Client: My target is a major tail protein, possibly just one domain of it. Its sequence is: MAEQALKTRRKALKDIYIAIVTKNDATGYTADTPVKLGRAISAKVTVKKSTETTRSDDSIEEIIENSEGTEIEFDVNKLSMEQKAILRGATYKDGMLVYNKDDQAKEVAIGWRAKNTNGKYEFVWHYCGKFNGGWTEDYETEQDKVKTQTAKMKGTFYSREKDGNSCVEIDESYLLEEHTSAKSAIQNWFGQVQEPIEK

I am starting from this 86-residue minibinder: GEEEKKEKIKELKENLRFNLAYMEEYYKNIMNSDMRKKFTDKFLKRFKKLMKKIKKKLKSESIKKLKYMLEIIADFLEKLFDIDDN

Predicted complex (target, then binder):
Amino acid sequence: MAEQALKTRRKALKDIYIAIVTKNDATGYTADTPVKLGRAISAKVTVKKSTETTRSDDSIEEIIENSEGTEIEFDVNKLSMEQKAILRGATYKDGMLVYNKDDQAKEVAIGWRAKNTNGKYEFVWHYCGKFNGGWTEDYETEQDKVKTQTAKMKGTFYSREKDGNSCVEIDESYLLEEHTSAKSAIQNWFGQVQEPIEK
Amino acid sequence: GEEEKKEKIKELKENLRFNLAYMEEYYKNIMNSDMRKKFTDKFLKRFKKLMKKIKKKLKSESIKKLKYMLEIIADFLEKLFDIDDN
């Protein structure tokens, strides 16, 4: 599987929220109430494209381009043990966080607001993804007695099944008086995963 | 290894360069608009001083020092955004 980065963008984040996705199929999409994920030190968003070769017998029948993944990477200050358990699908019990080879990361929505240099915000929700492909945790030695506890979170996000939507975005800088639905969504952006305007 | 270390330093410096450019543009917008009224002279002096420190830090090859500067920037931006949001 060959993977190429098409575009990488860094963001200046204010707030990051995560919501567990409890239904994602052709009949519907349901996400739990978002919870704050903590403070991001930095964030990097990379659109990824992949190519797969399919086989029906002993021959190659077609090459399918699977370009809908978005890689989202955060450097965050310390995650709680519960947050680590959710993101990795690990078991946290009796003060012990246990990573198992069969653990499956929970499907989540990730949302944030990013501050533009003009003082206005951009608001984003990515509907579906998992952080199982990029979890790293650095154990730093105390050679210089600096205590830095950071976690790098790396997730792959993709389109949801019911409608193929991958994300929704609102930029305050481009809102007009008549954009009442977008203005309403902004007022409660982190109260729930926001749905696009229906036609 | 040595290649992994060089790649990590490259990534950290890209992050620092992003933040420096972001901060420079934000500072410019503050000074050229009504946003200026929200900020004290003391804070803006600190803002300029930090940008100069970031420029100097871009010459470092210490992963630890680069990460520490990013932490300082994160703390500063949080305060900057809080002031601007009020």

Where does it sit?

Consultant: Mainly its first and fourth helices lie across target strands and loops, at a site rich in positive charge that includes Arg10, Lys14, Arg39 and Lys115. The structures and binding effects here are all model predictions, not experimental findings.

Client: Binder Asn15, in the first helix, touches the target's Arg10 and hydrogen-bonds to Ser42. Evaluate asparagine 15 to glutamate: better binder, worse or equivalent?

Consultant: Equivalent, by prediction. Glutamate forms a salt bridge with Arg10 but gives up the Ser42 bond, perhaps an even trade. The starting sequence remains the working design.

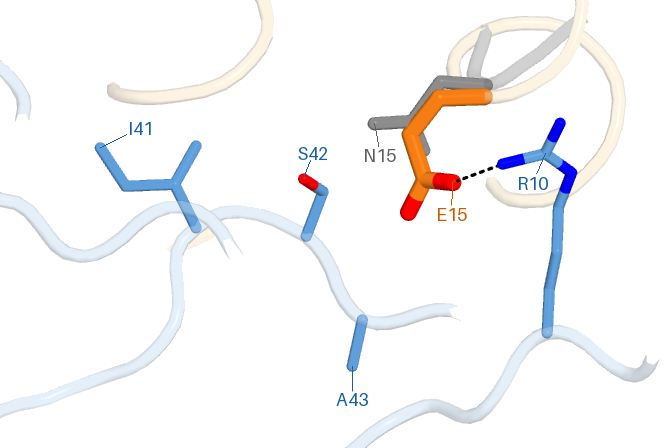
Asparagine 15 to glutamate near target Arg10 and Ser42, with the old side chain gray, the new one orange and target residues blue. Throughout, dashed lines are the polar contacts of just the one model drawn; some don't hold up in repeat predictions, and the text doesn't count them.

Client: Further along that helix, Asn29 rests against the target's Thr117, hydrogen-bonding to its side chain and backbone. What does asparagine 29 to aspartate do to binding?

Consultant: It greatly weakens predicted binding. Aspartate only grazes target Thr117 and Asn118. It lacks asparagine's hydrogen-bond donor, which probably explains the lost bonds.

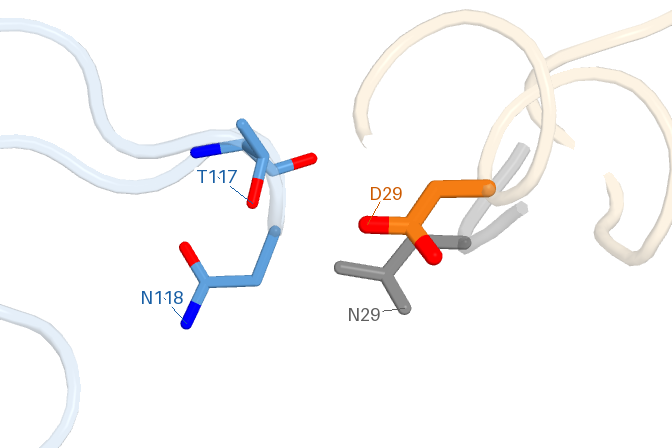
Asparagine 29 to aspartate beside target Thr117 and Asn118.

Client: Glu14, also in the first helix, forms a salt bridge with the target's Arg10. Does glutamate 14 to phenylalanine improve on the working design's affinity?

Consultant: No, predicted affinity is poorer. The ring finds no lasting partner, and binder Asn15 loses its bond to target Ser42. Those losses seem to outweigh a new salt bridge from binder Lys8 to target Asp138.

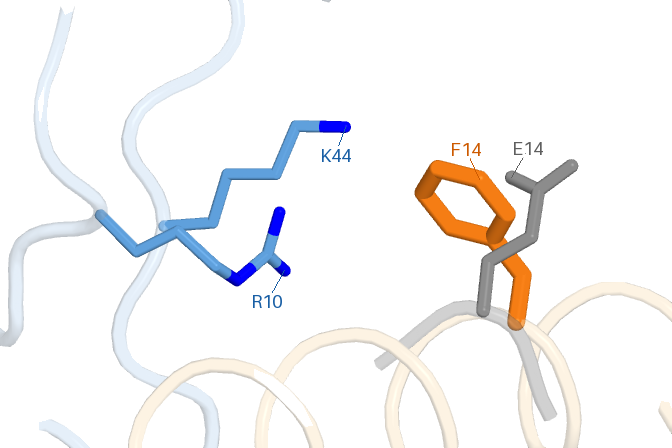
Glutamate 14 to phenylalanine near target Arg10 and Lys44.

Client: Asn19, in the same helix, has no consistent contact with the target. How would you rate asparagine 19 to phenylalanine?

Consultant: A better binder, by prediction. The ring settles against the target's Ile41, probably burying hydrophobic surface that asparagine leaves unused. Binder Asn15 also moves its hydrogen bond from target Ser42 to Arg10. This mutant becomes the working design.

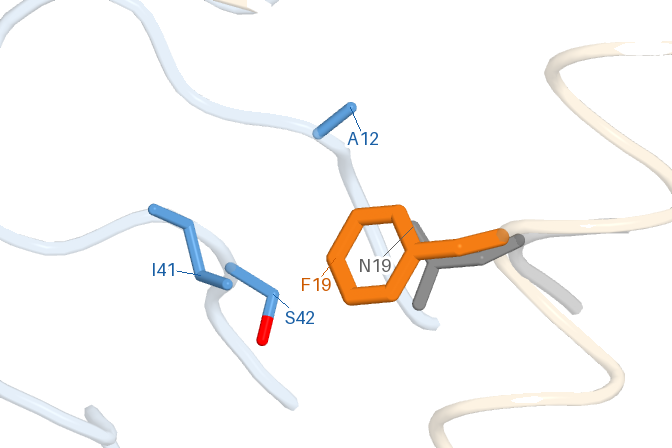
Asparagine 19 to phenylalanine near target Ala12, Ile41 and Ser42.

Client: Lys64, in the fourth helix, also lacks a regular target partner. What does lysine 64 to arginine do?

Consultant: Nothing notable; predicted binding holds steady. Arginine keeps the charge and likewise stays unengaged, so the interface seems to have little use for either. Lysine stays.

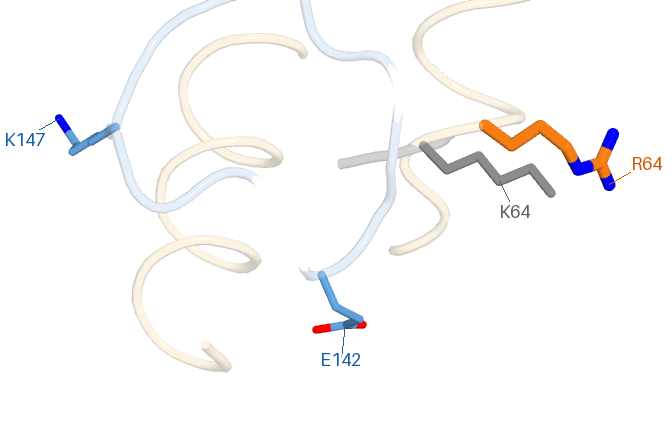
Lysine 64 to arginine with target Glu142 and Lys147.

Client: At that helix's end, Asp85 forms a salt bridge with the target's Lys115, and both touches and hydrogen-bonds to Tyr121. Does aspartate 85 to glutamate raise affinity?

Consultant: No, the prediction is poorer affinity. Glutamate keeps the hydrogen bond but no longer nestles against Tyr121, and it pairs with target Arg113 instead of Lys115. The extra methylene probably carries the charge past its best position.

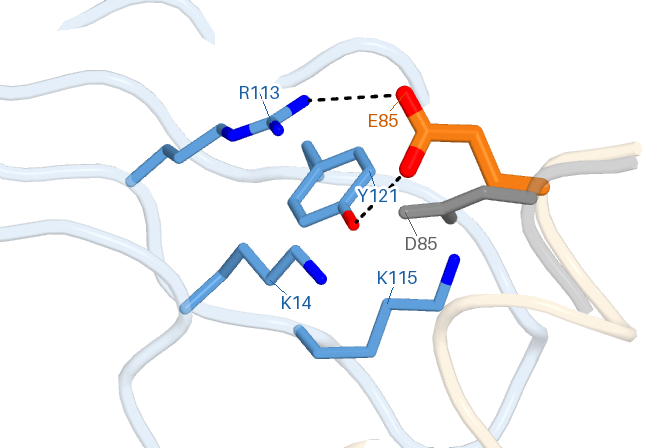
Aspartate 85 to glutamate among target Arg113, Lys115 and Tyr121.

Client: With Phe19 in the binder, Asn15 hydrogen-bonds to the target's Arg10. Evaluate asparagine 15 to glutamate in this setting: better, worse or equivalent?

Consultant: Better, in the predictions. Glutamate lies against Arg10, forms a salt bridge with it and hydrogen-bonds to target Ser42, despite the nearby negative charge of target Asp75. Binder Phe18, Phe19 and Ala74 also gain contacts with target Ala12, Ser42 and Arg39, respectively.

The same mutation is neutral in the starting sequence, so Phe19 may seat the helix where glutamate can reach both partners. The working design now carries Glu15 and Phe19.

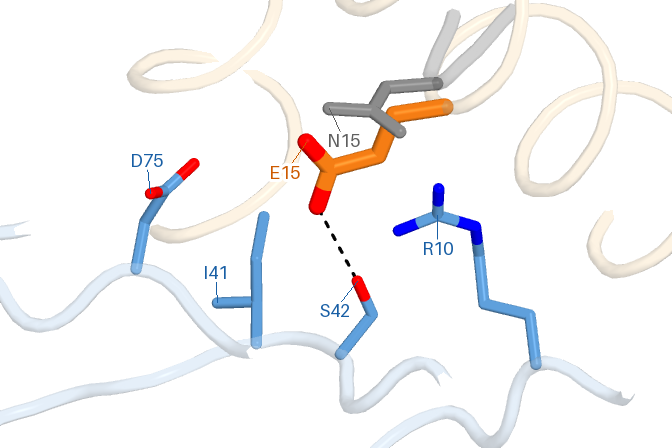
Asparagine 15 to glutamate among target Arg10, Ser42 and Asp75.

Client: Tyr26, in the first helix, leans on the target's Lys115 and Thr117. What does tyrosine 26 to tryptophan do to binding?

Consultant: Predicted binding hardly changes. The larger ring keeps both contacts and reaches target Gly119, but binder Tyr22 stops packing against Lys115. Gain and loss may cancel, and tyrosine stays.

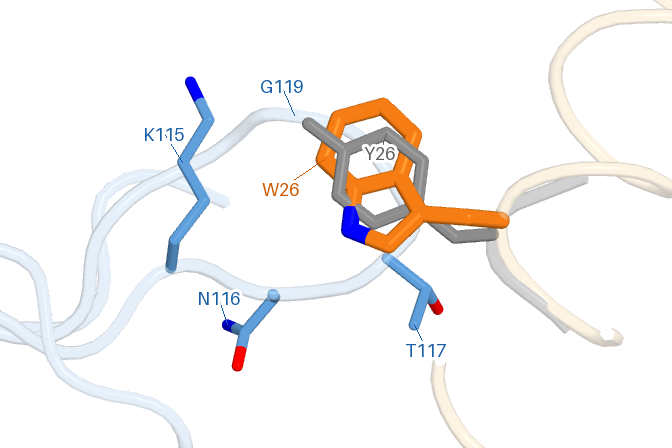
Tyrosine 26 to tryptophan beside target Lys115, Thr117 and Gly119.

Client: Binder Phe19 now covers the target's Ala12, Ile41 and Ser42. Does phenylalanine 19 to isoleucine give better affinity?

Consultant: No, predicted affinity is about equal. Isoleucine touches only Ile41, but binder Phe18 reaches Ser42 and binder Leu70 reaches Ile41. The salt bridge to target Arg10 passes from binder Glu15 to Glu14. A smaller hydrophobic residue apparently suffices when its neighbors compensate. Phe19 is retained.

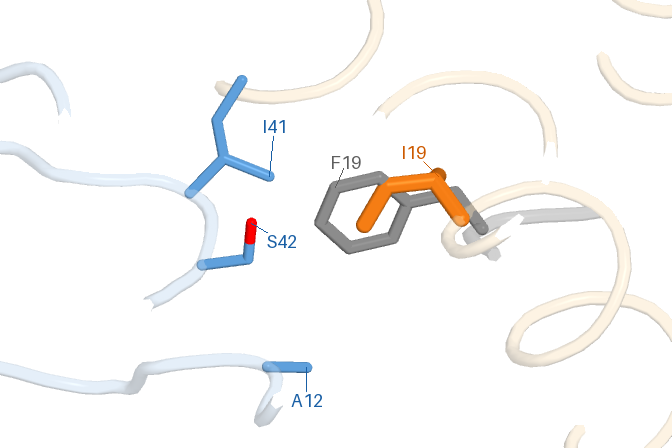
Phenylalanine 19 to isoleucine near target Ala12, Ile41 and Ser42.

Client: Lys67, in the fourth helix, has salt bridges to the target's Asp138 and Glu140. Is lysine 67 to histidine better, worse or equivalent?

Consultant: Equivalent, as modelled. Histidine loses both bridges and just brushes target Glu140 and Thr150, which suggests those charge pairs contribute little.

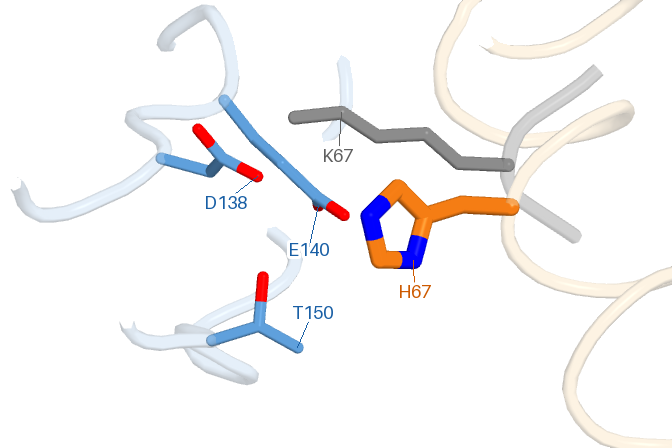
Lysine 67 to histidine near target Asp138, Glu140 and Thr150.

Client: What does lysine 67 to asparagine do, starting from those same two bridges?

Consultant: Predicted binding again holds steady, although asparagine makes no lasting target contact. Water may compete for the bridges, leaving them little net value.

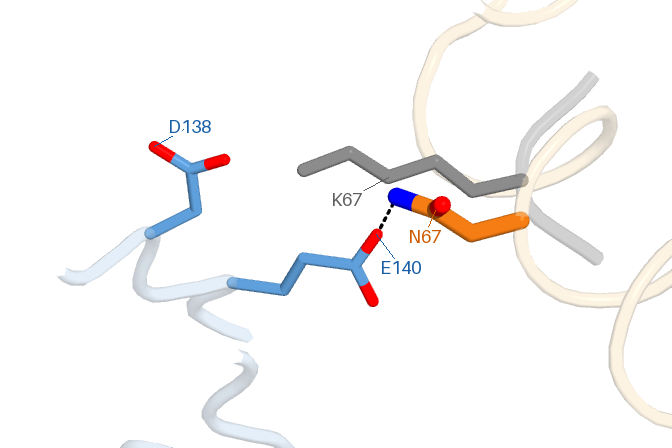
Lysine 67 to asparagine with target Asp138 and Glu140.

Client: Glu78, in the same helix, forms a salt bridge with the target's Arg39. Does glutamate 78 to lysine improve affinity?

Consultant: No, it is predicted to be about equal. Lysine finds no partner, and binder Glu15 loses its bridge to target Arg10. The contacts don't explain this tolerance well, though the binder's Asp75 still pairs with Arg39. Glu78 stays.

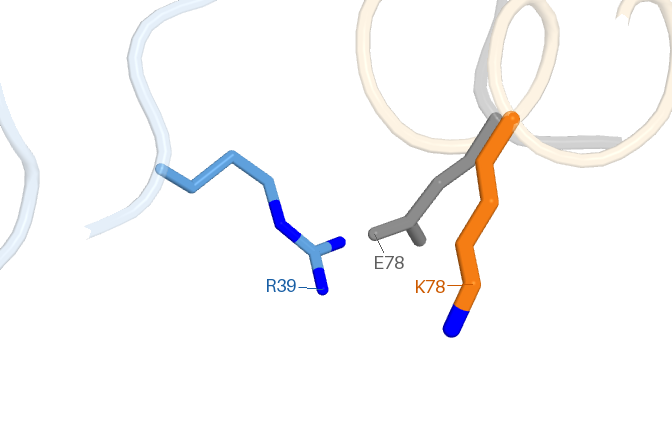
Glutamate 78 to lysine beside target Arg39.

Client: Binder Lys67 still pairs with the target's Asp138 and Glu140. Evaluate lysine 67 to arginine.

Consultant: An equivalent binder, by prediction. Arginine keeps the charge but only skims those acids and target Thr148. Like histidine and asparagine, it suggests the bridges are dispensable. Lysine remains.

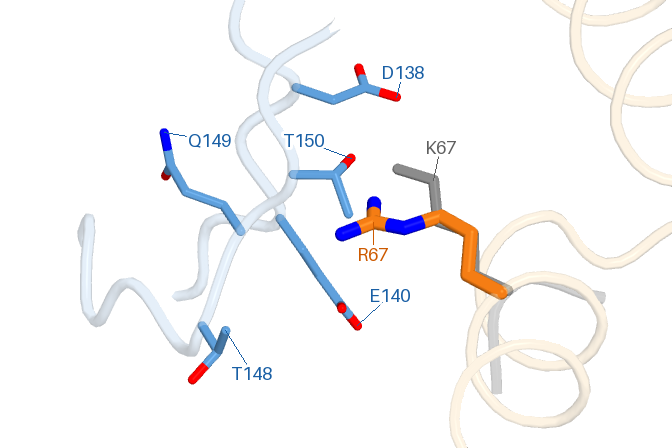
Lysine 67 to arginine near target Asp138, Glu140 and Thr148.

Client: Met35, in the second helix, touches the target's Asn118. What does methionine 35 to threonine do to binding?

Consultant: Nothing notable in the predictions. The shorter threonine falls out of contact, so this meeting with a polar loop residue probably adds little. Methionine stays.

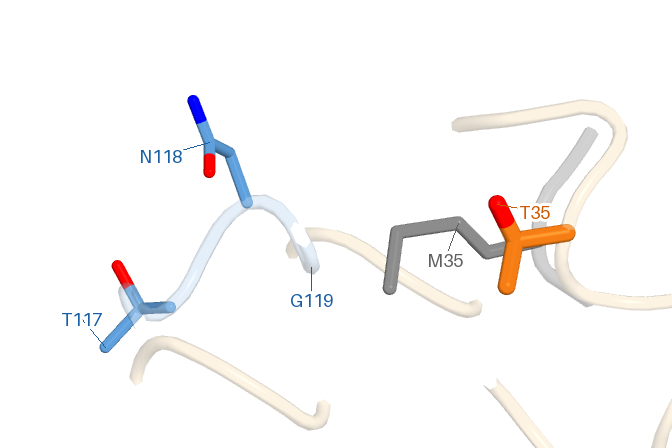
Methionine 35 to threonine near target Thr117, Asn118 and Gly119.

Client: Back to binder Phe19, against the target's Ala12, Ile41 and Ser42. Does phenylalanine 19 to arginine give better affinity?

Consultant: No, poorer affinity is predicted. Arginine hydrogen-bonds to the Ile41 backbone but gives up the packing. Binder Glu15 loses its bond to target Ser42, and nearby salt bridges rearrange. With phenylalanine and isoleucine both ahead of it, the likely lesson is that Ile41 needs a hydrophobic partner.

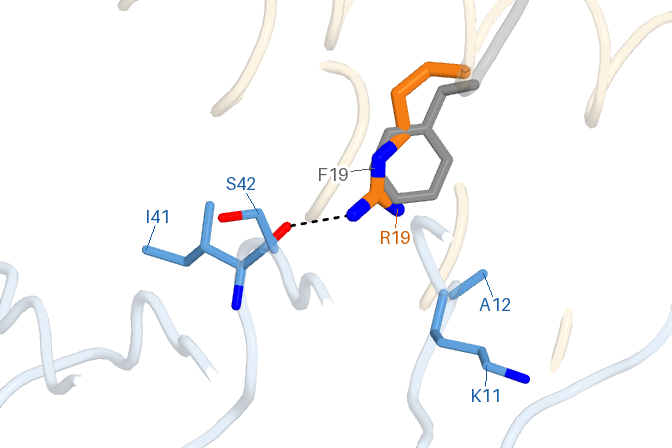
Phenylalanine 19 to arginine near target Ala12, Ile41 and Ser42.

Client: Tyr22, in the first helix, lies against the target's Ala12, Lys115 and Thr117 and hydrogen-bonds to the Lys115 backbone. Evaluate tyrosine 22 to glutamine: better, worse or equivalent?

Consultant: Far worse, by prediction. Glutamine keeps only the Thr117 contact. Binder Ala74 also leaves target Arg39, and Glu15 yields target Arg10 to Glu14. Tyrosine's broad ring and hydroxyl probably anchor the helix together, in a way a flexible amide cannot.

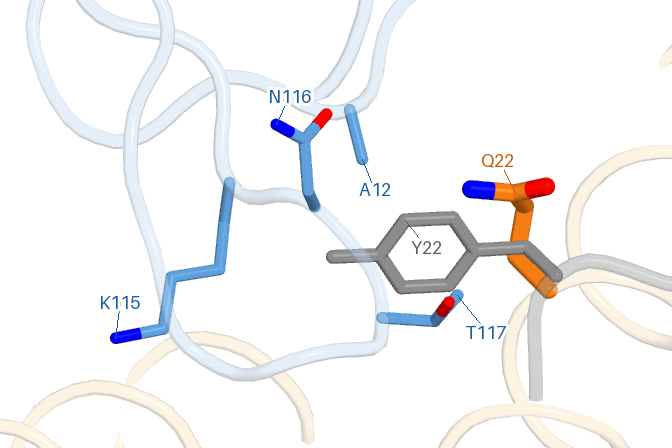
Tyrosine 22 to glutamine among target Ala12, Lys115 and Thr117.

Client: Which design comes out best overall?

Consultant: The one carrying asparagine 19 to phenylalanine and asparagine 15 to glutamate. It is predicted to bind far better than the starting design, with a confidently modelled interface. Its sequence is: GEEEKKEKIKELKEELRFFLAYMEEYYKNIMNSDMRKKFTDKFLKRFKKLMKKIKKKLKSESIKKLKYMLEIIADFLEKLFDIDDN

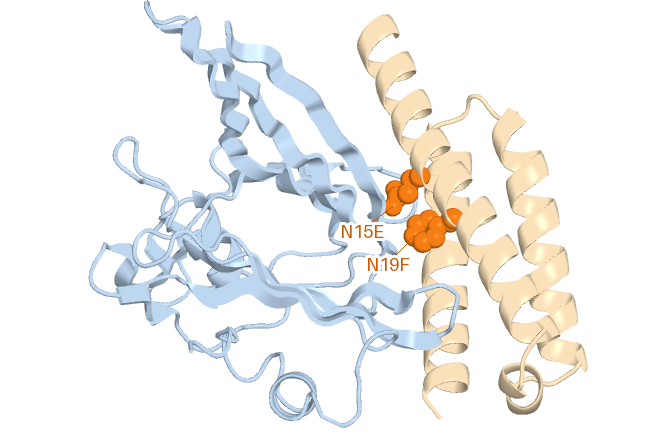
The whole final complex, with the target pale blue, the binder pale orange and the side chains that differ from the start as orange spheres.

Client: So what does this target want from a binder?

Consultant: The predictions favor an interface led by the binder's first helix. They favor tyrosine at 22, spanning target Ala12, Lys115 and Thr117, and asparagine at 29, hydrogen-bonding to Thr117. Position 19 does best with a hydrophobic side chain against target Ile41. With phenylalanine there, glutamate at 15 is preferred for target Arg10 and Ser42. In the fourth helix, the short aspartate at 85 suits target Lys115 and Tyr121.

Binder Phe18, Phe81, Asp75, Asp82 and Asp84 also contact the target, but no mutant tests them. Position 26 accepts either tyrosine or tryptophan, and 35, 64, 67 and 78 tolerate the substitutions tried, so a modelled salt bridge need not matter much.

The predictions argue most strongly against glutamine at 22 and aspartate at 29, and also against arginine at 19, phenylalanine at 14 and glutamate at 85. Even on this positively charged site, they favor an acid only where its position and length fit.